# Designing a minibinder against a Frankia RICIN domain

The target is a RICIN domain-containing protein from Frankia, and the sequence shown may be one domain of it.

Target sequence: MAHPTAPPPQRPAGPAVAAPPAVAAPAQGVLGRTFTDVATHSCLDSNAQGQVYTLGCNQGNYQHWVYAAGNDGVRLRNAQTNNCVGSRANPAPDGTRYQGTVYAIGCDGGAAQLWTTSSDGAGMTFRNAATGECLDSNADGRVYTQGCNHGDYQRWG

Starting minibinder: VSEVDLDALDELLLPLQRGRSTPAQLLYVFLIFNEDYFRGLSDEEVREKFREVFEEFRRRAEERGIDLDVDEDEIYEAFREAVEELRR

Folding the sequences together gives this model.
């Protein structure tokens, strides 16, 4: 399955505002932060069309994500577009699954936009509540979900 | 893939109903959900299938009290460009 190339991201010439480290506020979303894939060192990014991918880290709001705390996990809302990251499973004819499609649309409260997290010393993982698959990336900057595998492509720091 | 998954439109209508997404954005995401289907179509087939999908999207939106006040041709042009990018 060919992954469409991302359109050029909007990289406005706005001020480079360093986000402070997340304030330790219990049960609340934090101010926007970046998520860098541990394997590739690229930042999670999205655009107004709803594509989700990684690019070299650029301090822009398209690479900043605000937690939207829910009852059973977190939602990832893009600081520029206000869209939430979701995923959709892609079943295969043999009963297995192809990589799941990751996209960003308006936050809708649904399970496809809800992620349970776990952290270890190497980074944070995001498991989709609707599909059970983990947020993943590769060296080409594609973002998708697939079975959780404890690898650095599924770790986000 | 021999058909698109029209039931995916129901999942996309919730953010539309809440005013948090536009029809153009949601139909782009529908294309992403059905990449393999659209990749195999000629330009004329893309237009024909888009019209069918848009009519169904409008119908399901109307069932939910949403009147799509949009120019179908403008949305189609963005959709067609996205299919062309997919084919590269």

All structures and binding outcomes described here are computed, not measured.

## I32V

The first candidate makes the change I32V in helix 2 of the binder, and it is disfavored by the calculation. In the starting design, I32 only grazes target T101. With valine, the binder cannot be placed on the target with confidence, so there are no new contacts to compare. Valine is one carbon shorter, which may leave an already marginal side chain out of reach of the surface. The starting design remains the current lead.

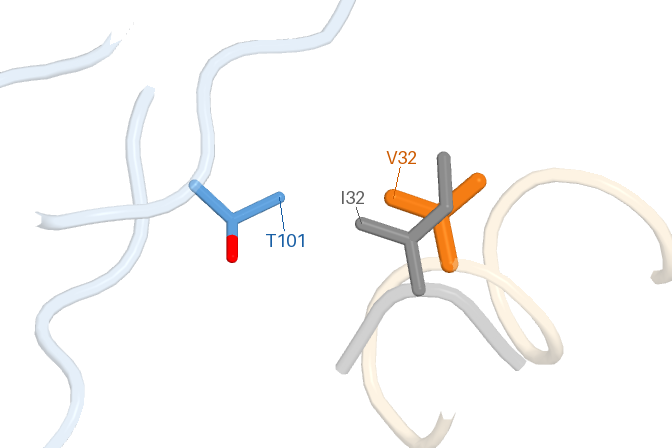
I32V near target T101, with the old side chain in gray, the new one in orange and target residues in blue. These views use one predicted model apiece and draw its polar contacts as dashes; only those that persist from model to model count as bonds in the text.

## F33Y

Changing the next residue, F33Y, is predicted to be strongly deleterious. Binder F33 rests against R88, T101 and Y103, all on strands of the target, whereas the tyrosine variant has no reliable docked arrangement. Tyrosine adds only a hydroxyl, but that group needs room and, if buried, a hydrogen-bond partner. This patch may offer neither. The current lead keeps F33.

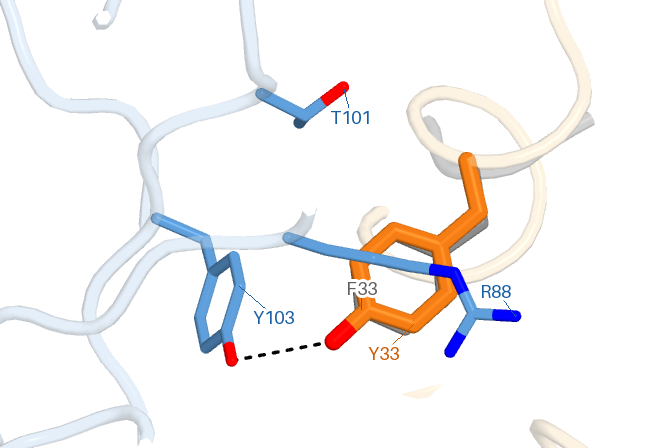
F33Y with target R88, T101 and Y103.

## D36V

A candidate with D36V, further along helix 2, ranks lower and is set aside. Binder D36 has no consistent partner on the target, yet the binding mode becomes uncertain when valine replaces it. The contacts do not explain this. One possibility is that a nonpolar, β-branched residue suits this part of the binder's own fold poorly.

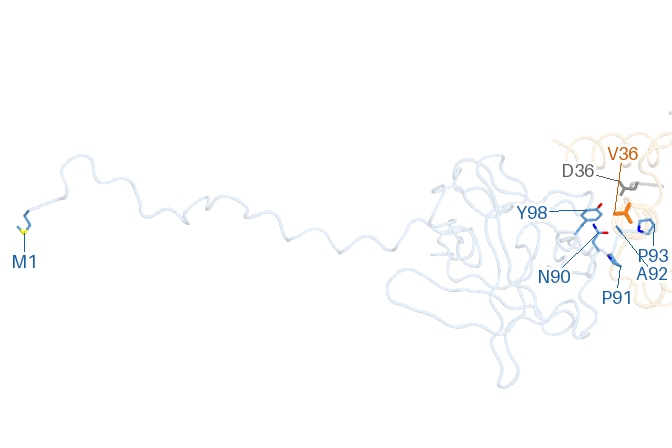
D36V with target residues including N90, P91, A92, P93 and Y98.

## I32L

The change I32L is strongly favored by the calculation. Where binder I32 brushes only target T101, leucine makes light contact with G50, T101 and Y103. Elsewhere, binder Q25 gains a hydrogen bond to target N83.

Leucine and isoleucine are the same size, but leucine branches farther from the backbone and is more at home in a helix. Together with the valine result, this suggests that position 32 benefits from nonpolar bulk held farther out, although the light contacts may not account for so large a gain. This candidate becomes the current lead.

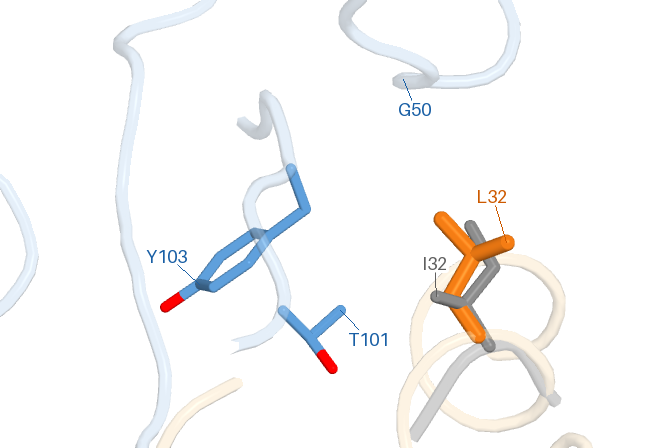
I32L with target G50, T101 and Y103.

## S21L and Y28W

Combining S21L, in the loop before helix 2, with Y28W, in the helix itself, gives a candidate that ranks far lower. Binder S21 hydrogen-bonds to the backbone of target G106, and leucine trades that bond for nonpolar contact with I105. Binder Y28 lies against target Q49 and Q51 and hydrogen-bonds to Q51. Tryptophan covers both glutamines and G50 but loses the bond.

The binder also settles differently. Its R20 gains contacts along target G106 to D108, including a bond between backbones at G106, while its L14 leaves D108 and its P15 leaves G106 and D108. Added bulk apparently fails to repay the lost interactions, but the cost cannot be assigned to either change alone. Neither is kept.

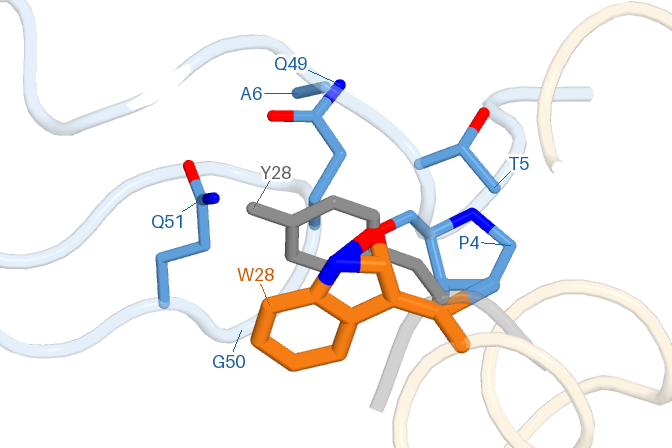
Y28W with target residues including Q49, G50 and Q51.

## F33I

With F33I, the candidate ranks higher. Isoleucine meets the same target residues as phenylalanine, R88, T101 and Y103, so the patch does not appear to need an aromatic ring. The binder adjusts its position, bringing its A8 in helix 1 against target R88 and giving up the bond from its Q25 to target N83.

A compact hydrophobic side chain may let the binder seat more comfortably here, which would also fit the poor result with the larger, more polar tyrosine. The current lead now carries I32L and F33I.

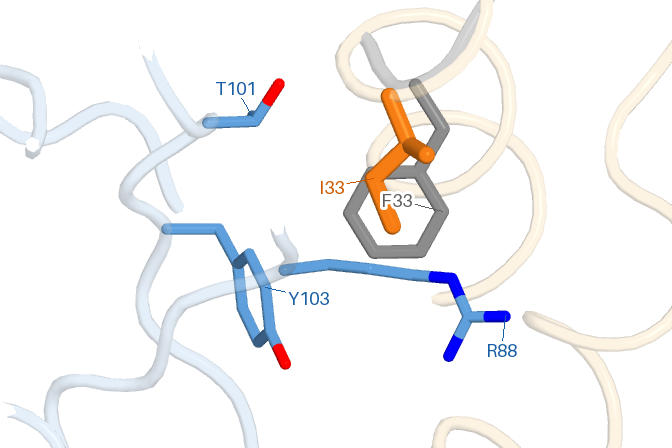
F33I with target R88, T101 and Y103.

## E85Q

E85Q, in helix 4 of the binder, is predicted to be neutral. The change removes a negative charge while preserving the side chain's approximate shape. Neither residue engages the target consistently, so there is probably little at the interface for that charge to affect. The current lead stands.

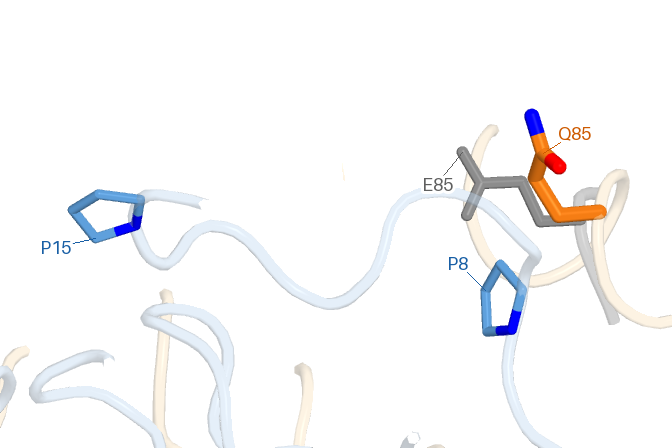
E85Q with P8 and P15 of the target.

## E85A

Shortening the same side chain with E85A leaves the ranking about where it was. Alanine, like glutamate, has no lasting contact with the target. Neither charge nor length seems to matter much at this position, and E85 is retained.

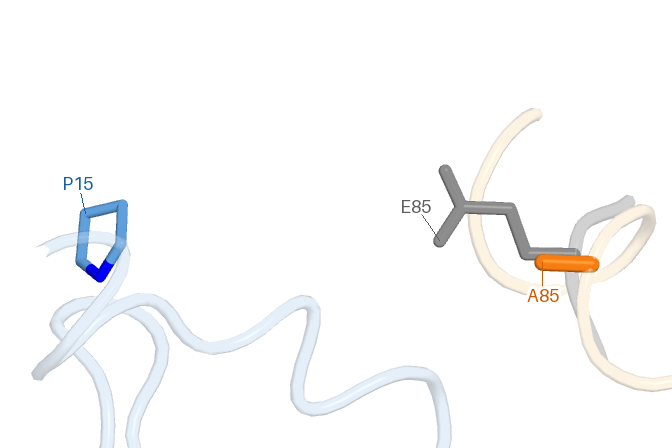
E85A with P15 of the target.

## R20P

The calculation disfavors R20P, in the binder loop between helices 1 and 2. Arginine lies against target G106 and hydrogen-bonds to the backbone of C107. Proline keeps the G106 contact but has no hydrogen-bond donor, and it also restricts the loop's backbone. The missing bond is a likely source of the penalty, and the current lead keeps R20.

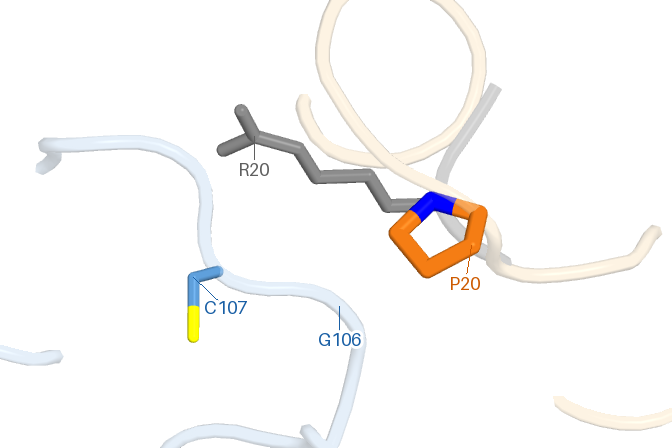
R20P with target G106 and C107.

## S21W

The candidate carrying S21W ranks much lower and is dropped. Serine's hydroxyl bonds to the backbone of target G106, while with tryptophan no dependable placement of the binder emerges. A side chain as short as serine can reach the target backbone only at close range, so a large ring probably does not fit. This agrees with the earlier S21L result, though that change was not tested alone.

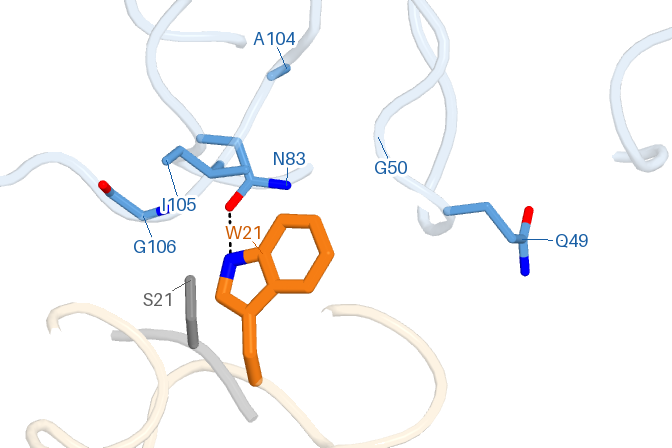
S21W with target Q49, G50, N83, A104, I105 and G106.

## L26I and I75L

The pair L26I, in helix 2, and I75L, in helix 4, is predicted to be beneficial. Binder L26 sits against target I105, and isoleucine touches it more lightly. Position 75 has no regular contact with the target before or after. Meanwhile, binder L12 in helix 1 comes to rest against target Y103.

Both changes move a branch point without altering side-chain size, so they may adjust how the binder's helices fit together and present L12. Their separate contributions are unknown. Both join I32L and F33I in the current lead.

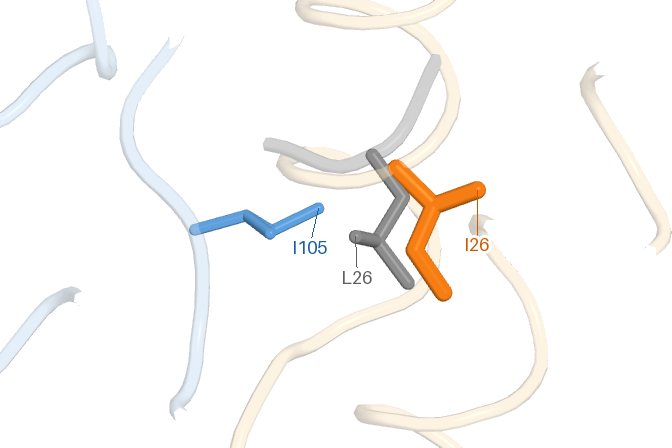
L26I with target I105.

## S2H

Near the binder's N terminus, S2H is neither favored nor disfavored by the calculation. Serine has no persistent target partner, and histidine just reaches target D94. Such a glancing contact from the end of a chain probably contributes little, and the change is not adopted.

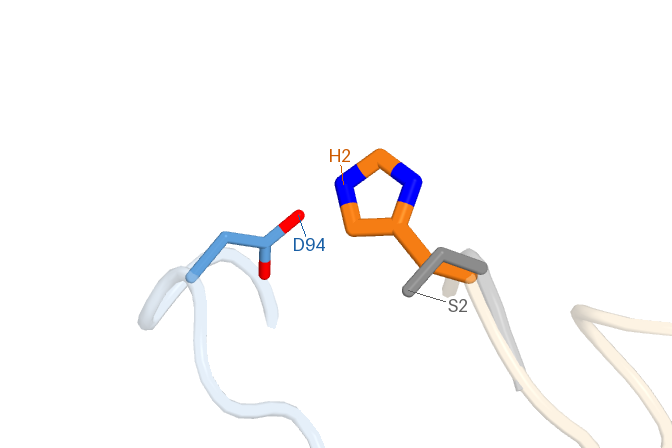
S2H with target D94, with the old binder laid onto the new pose.

## D5R and D7Q

Together, D5R in the N-terminal loop and D7Q in helix 1 are predicted to be deleterious. Binder D5 forms a salt bridge with target R88. Arginine loses this and hydrogen-bonds to target N90 instead, and the binder moves on the surface. Position 7 only skims R88, whether it is aspartate or glutamine.

The pair removes negative charge and adds positive charge beside a target arginine. That is a plausible cause of the penalty, though neither change is isolated. The current lead keeps both aspartates.

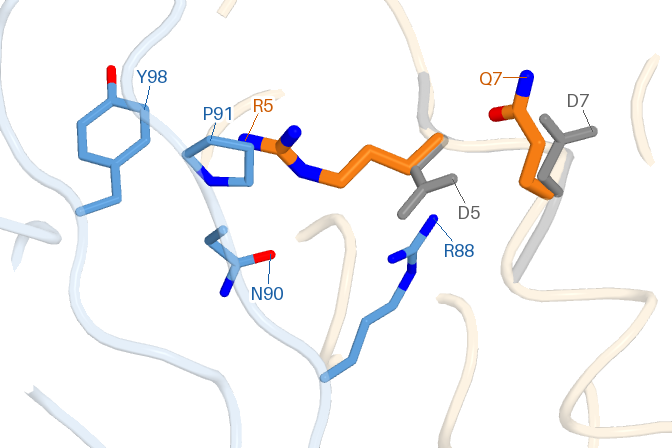
D5R and D7Q with target R88, N90, P91 and Y98, with the old binder laid onto the new pose.

## R20W

R20W ranks below the current lead and is not kept. Like proline, tryptophan preserves contact with target G106 but lacks the hydrogen bond to the C107 backbone. Firmer contact between binder I26 and target I105 does not compensate. Since two very different replacements lose the same bond and both rank lower, arginine's long, flexible reach as a donor is probably what matters.

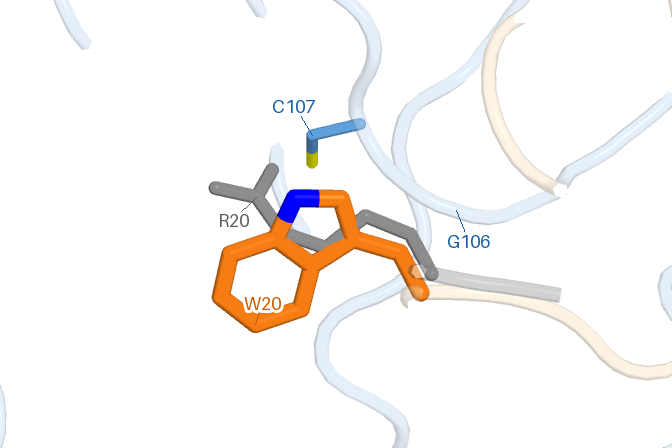
R20W with target G106 and C107.

## L14M

For L14M, in helix 1, the predicted effect is neutral. Leucine and methionine both lie against target D108. They are nonpolar and similar in size, so they seem to serve equally well in this contact. The current lead is unchanged.

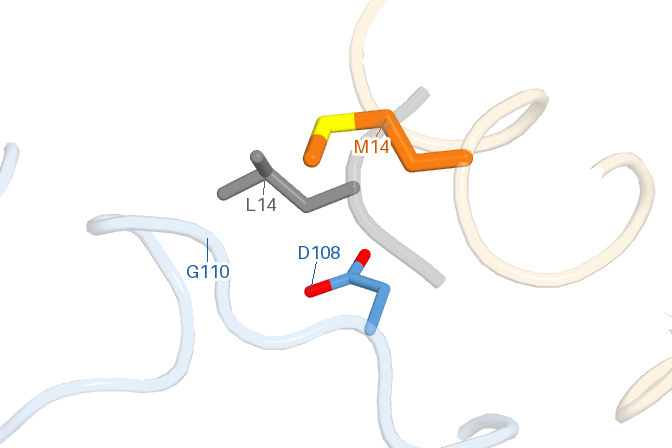
L14M with target D108 and G110.

## D5T and P15D

A candidate with D5T and P15D is heavily disfavored by the calculation. In the current lead, binder D5 pairs with target R88, and binder P15 in helix 1 nestles against target I105, G106 and D108. The variant's position on the target is too uncertain for its contacts to be read.

Threonine cannot form the salt bridge, and aspartate at position 15 would put a negative charge near both the nonpolar I105 and the acidic D108. Either or both could be responsible, and neither change is carried forward.

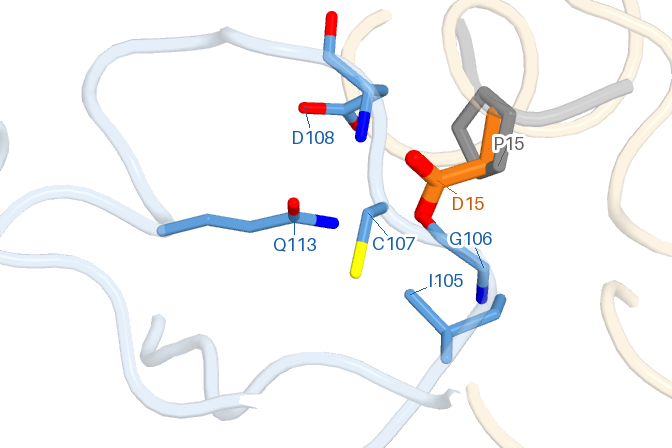
P15D with target I105, G106, C107, D108 and Q113, with the variant laid onto the earlier design's pose.

## The final design

The best design carries L26I, I32L, F33I and I75L. It ranks far higher than the starting design, and its interface is predicted with confidence.

Final sequence: VSEVDLDALDELLLPLQRGRSTPAQILYVFLLINEDYFRGLSDEEVREKFREVFEEFRRRAEERGIDLDVDEDELYEAFREAVEELRR

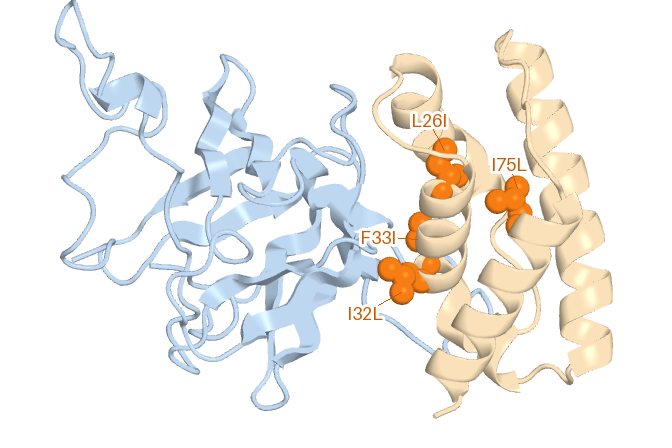
The final complex, with the target in pale blue, the binder in pale orange and side chains that differ from the start as orange spheres.

## What the target asks of a binder

The predictions favor aliphatic side chains over the target's strands. Leucine is the best residue tried at binder position 32, where it lies against target Q51 in the final model. Isoleucine is the best tried at position 33, against R88, T101 and Y103. Binder V29 and L12 also cover Y103, and V29 and P15 meet I105. I26 and L75 are favored as a pair.

Around this nonpolar center, the favored designs keep specific polar partners. Binder D5 and E11 form salt bridges with target R88, with A8 alongside, and binder Y28 hydrogen-bonds to target Q51. The backbone of the target's G106–C107–D108 loop is bonded by binder S21, R20 and R18, respectively. The results support a small polar residue at position 21 and a long donor at position 20. Position 14 accepts leucine or methionine, while positions 2 and 85 tolerate the changes tried.

The calculations argue against valine at 32 or 36, tyrosine at 33, tryptophan at 21, and proline or tryptophan at 20. On the less direct evidence of paired changes, they also advise against removing acidic residues near target R88, placing an acid at binder position 15, and trading the hydrogen bonds of binder S21 and Y28 for bulk.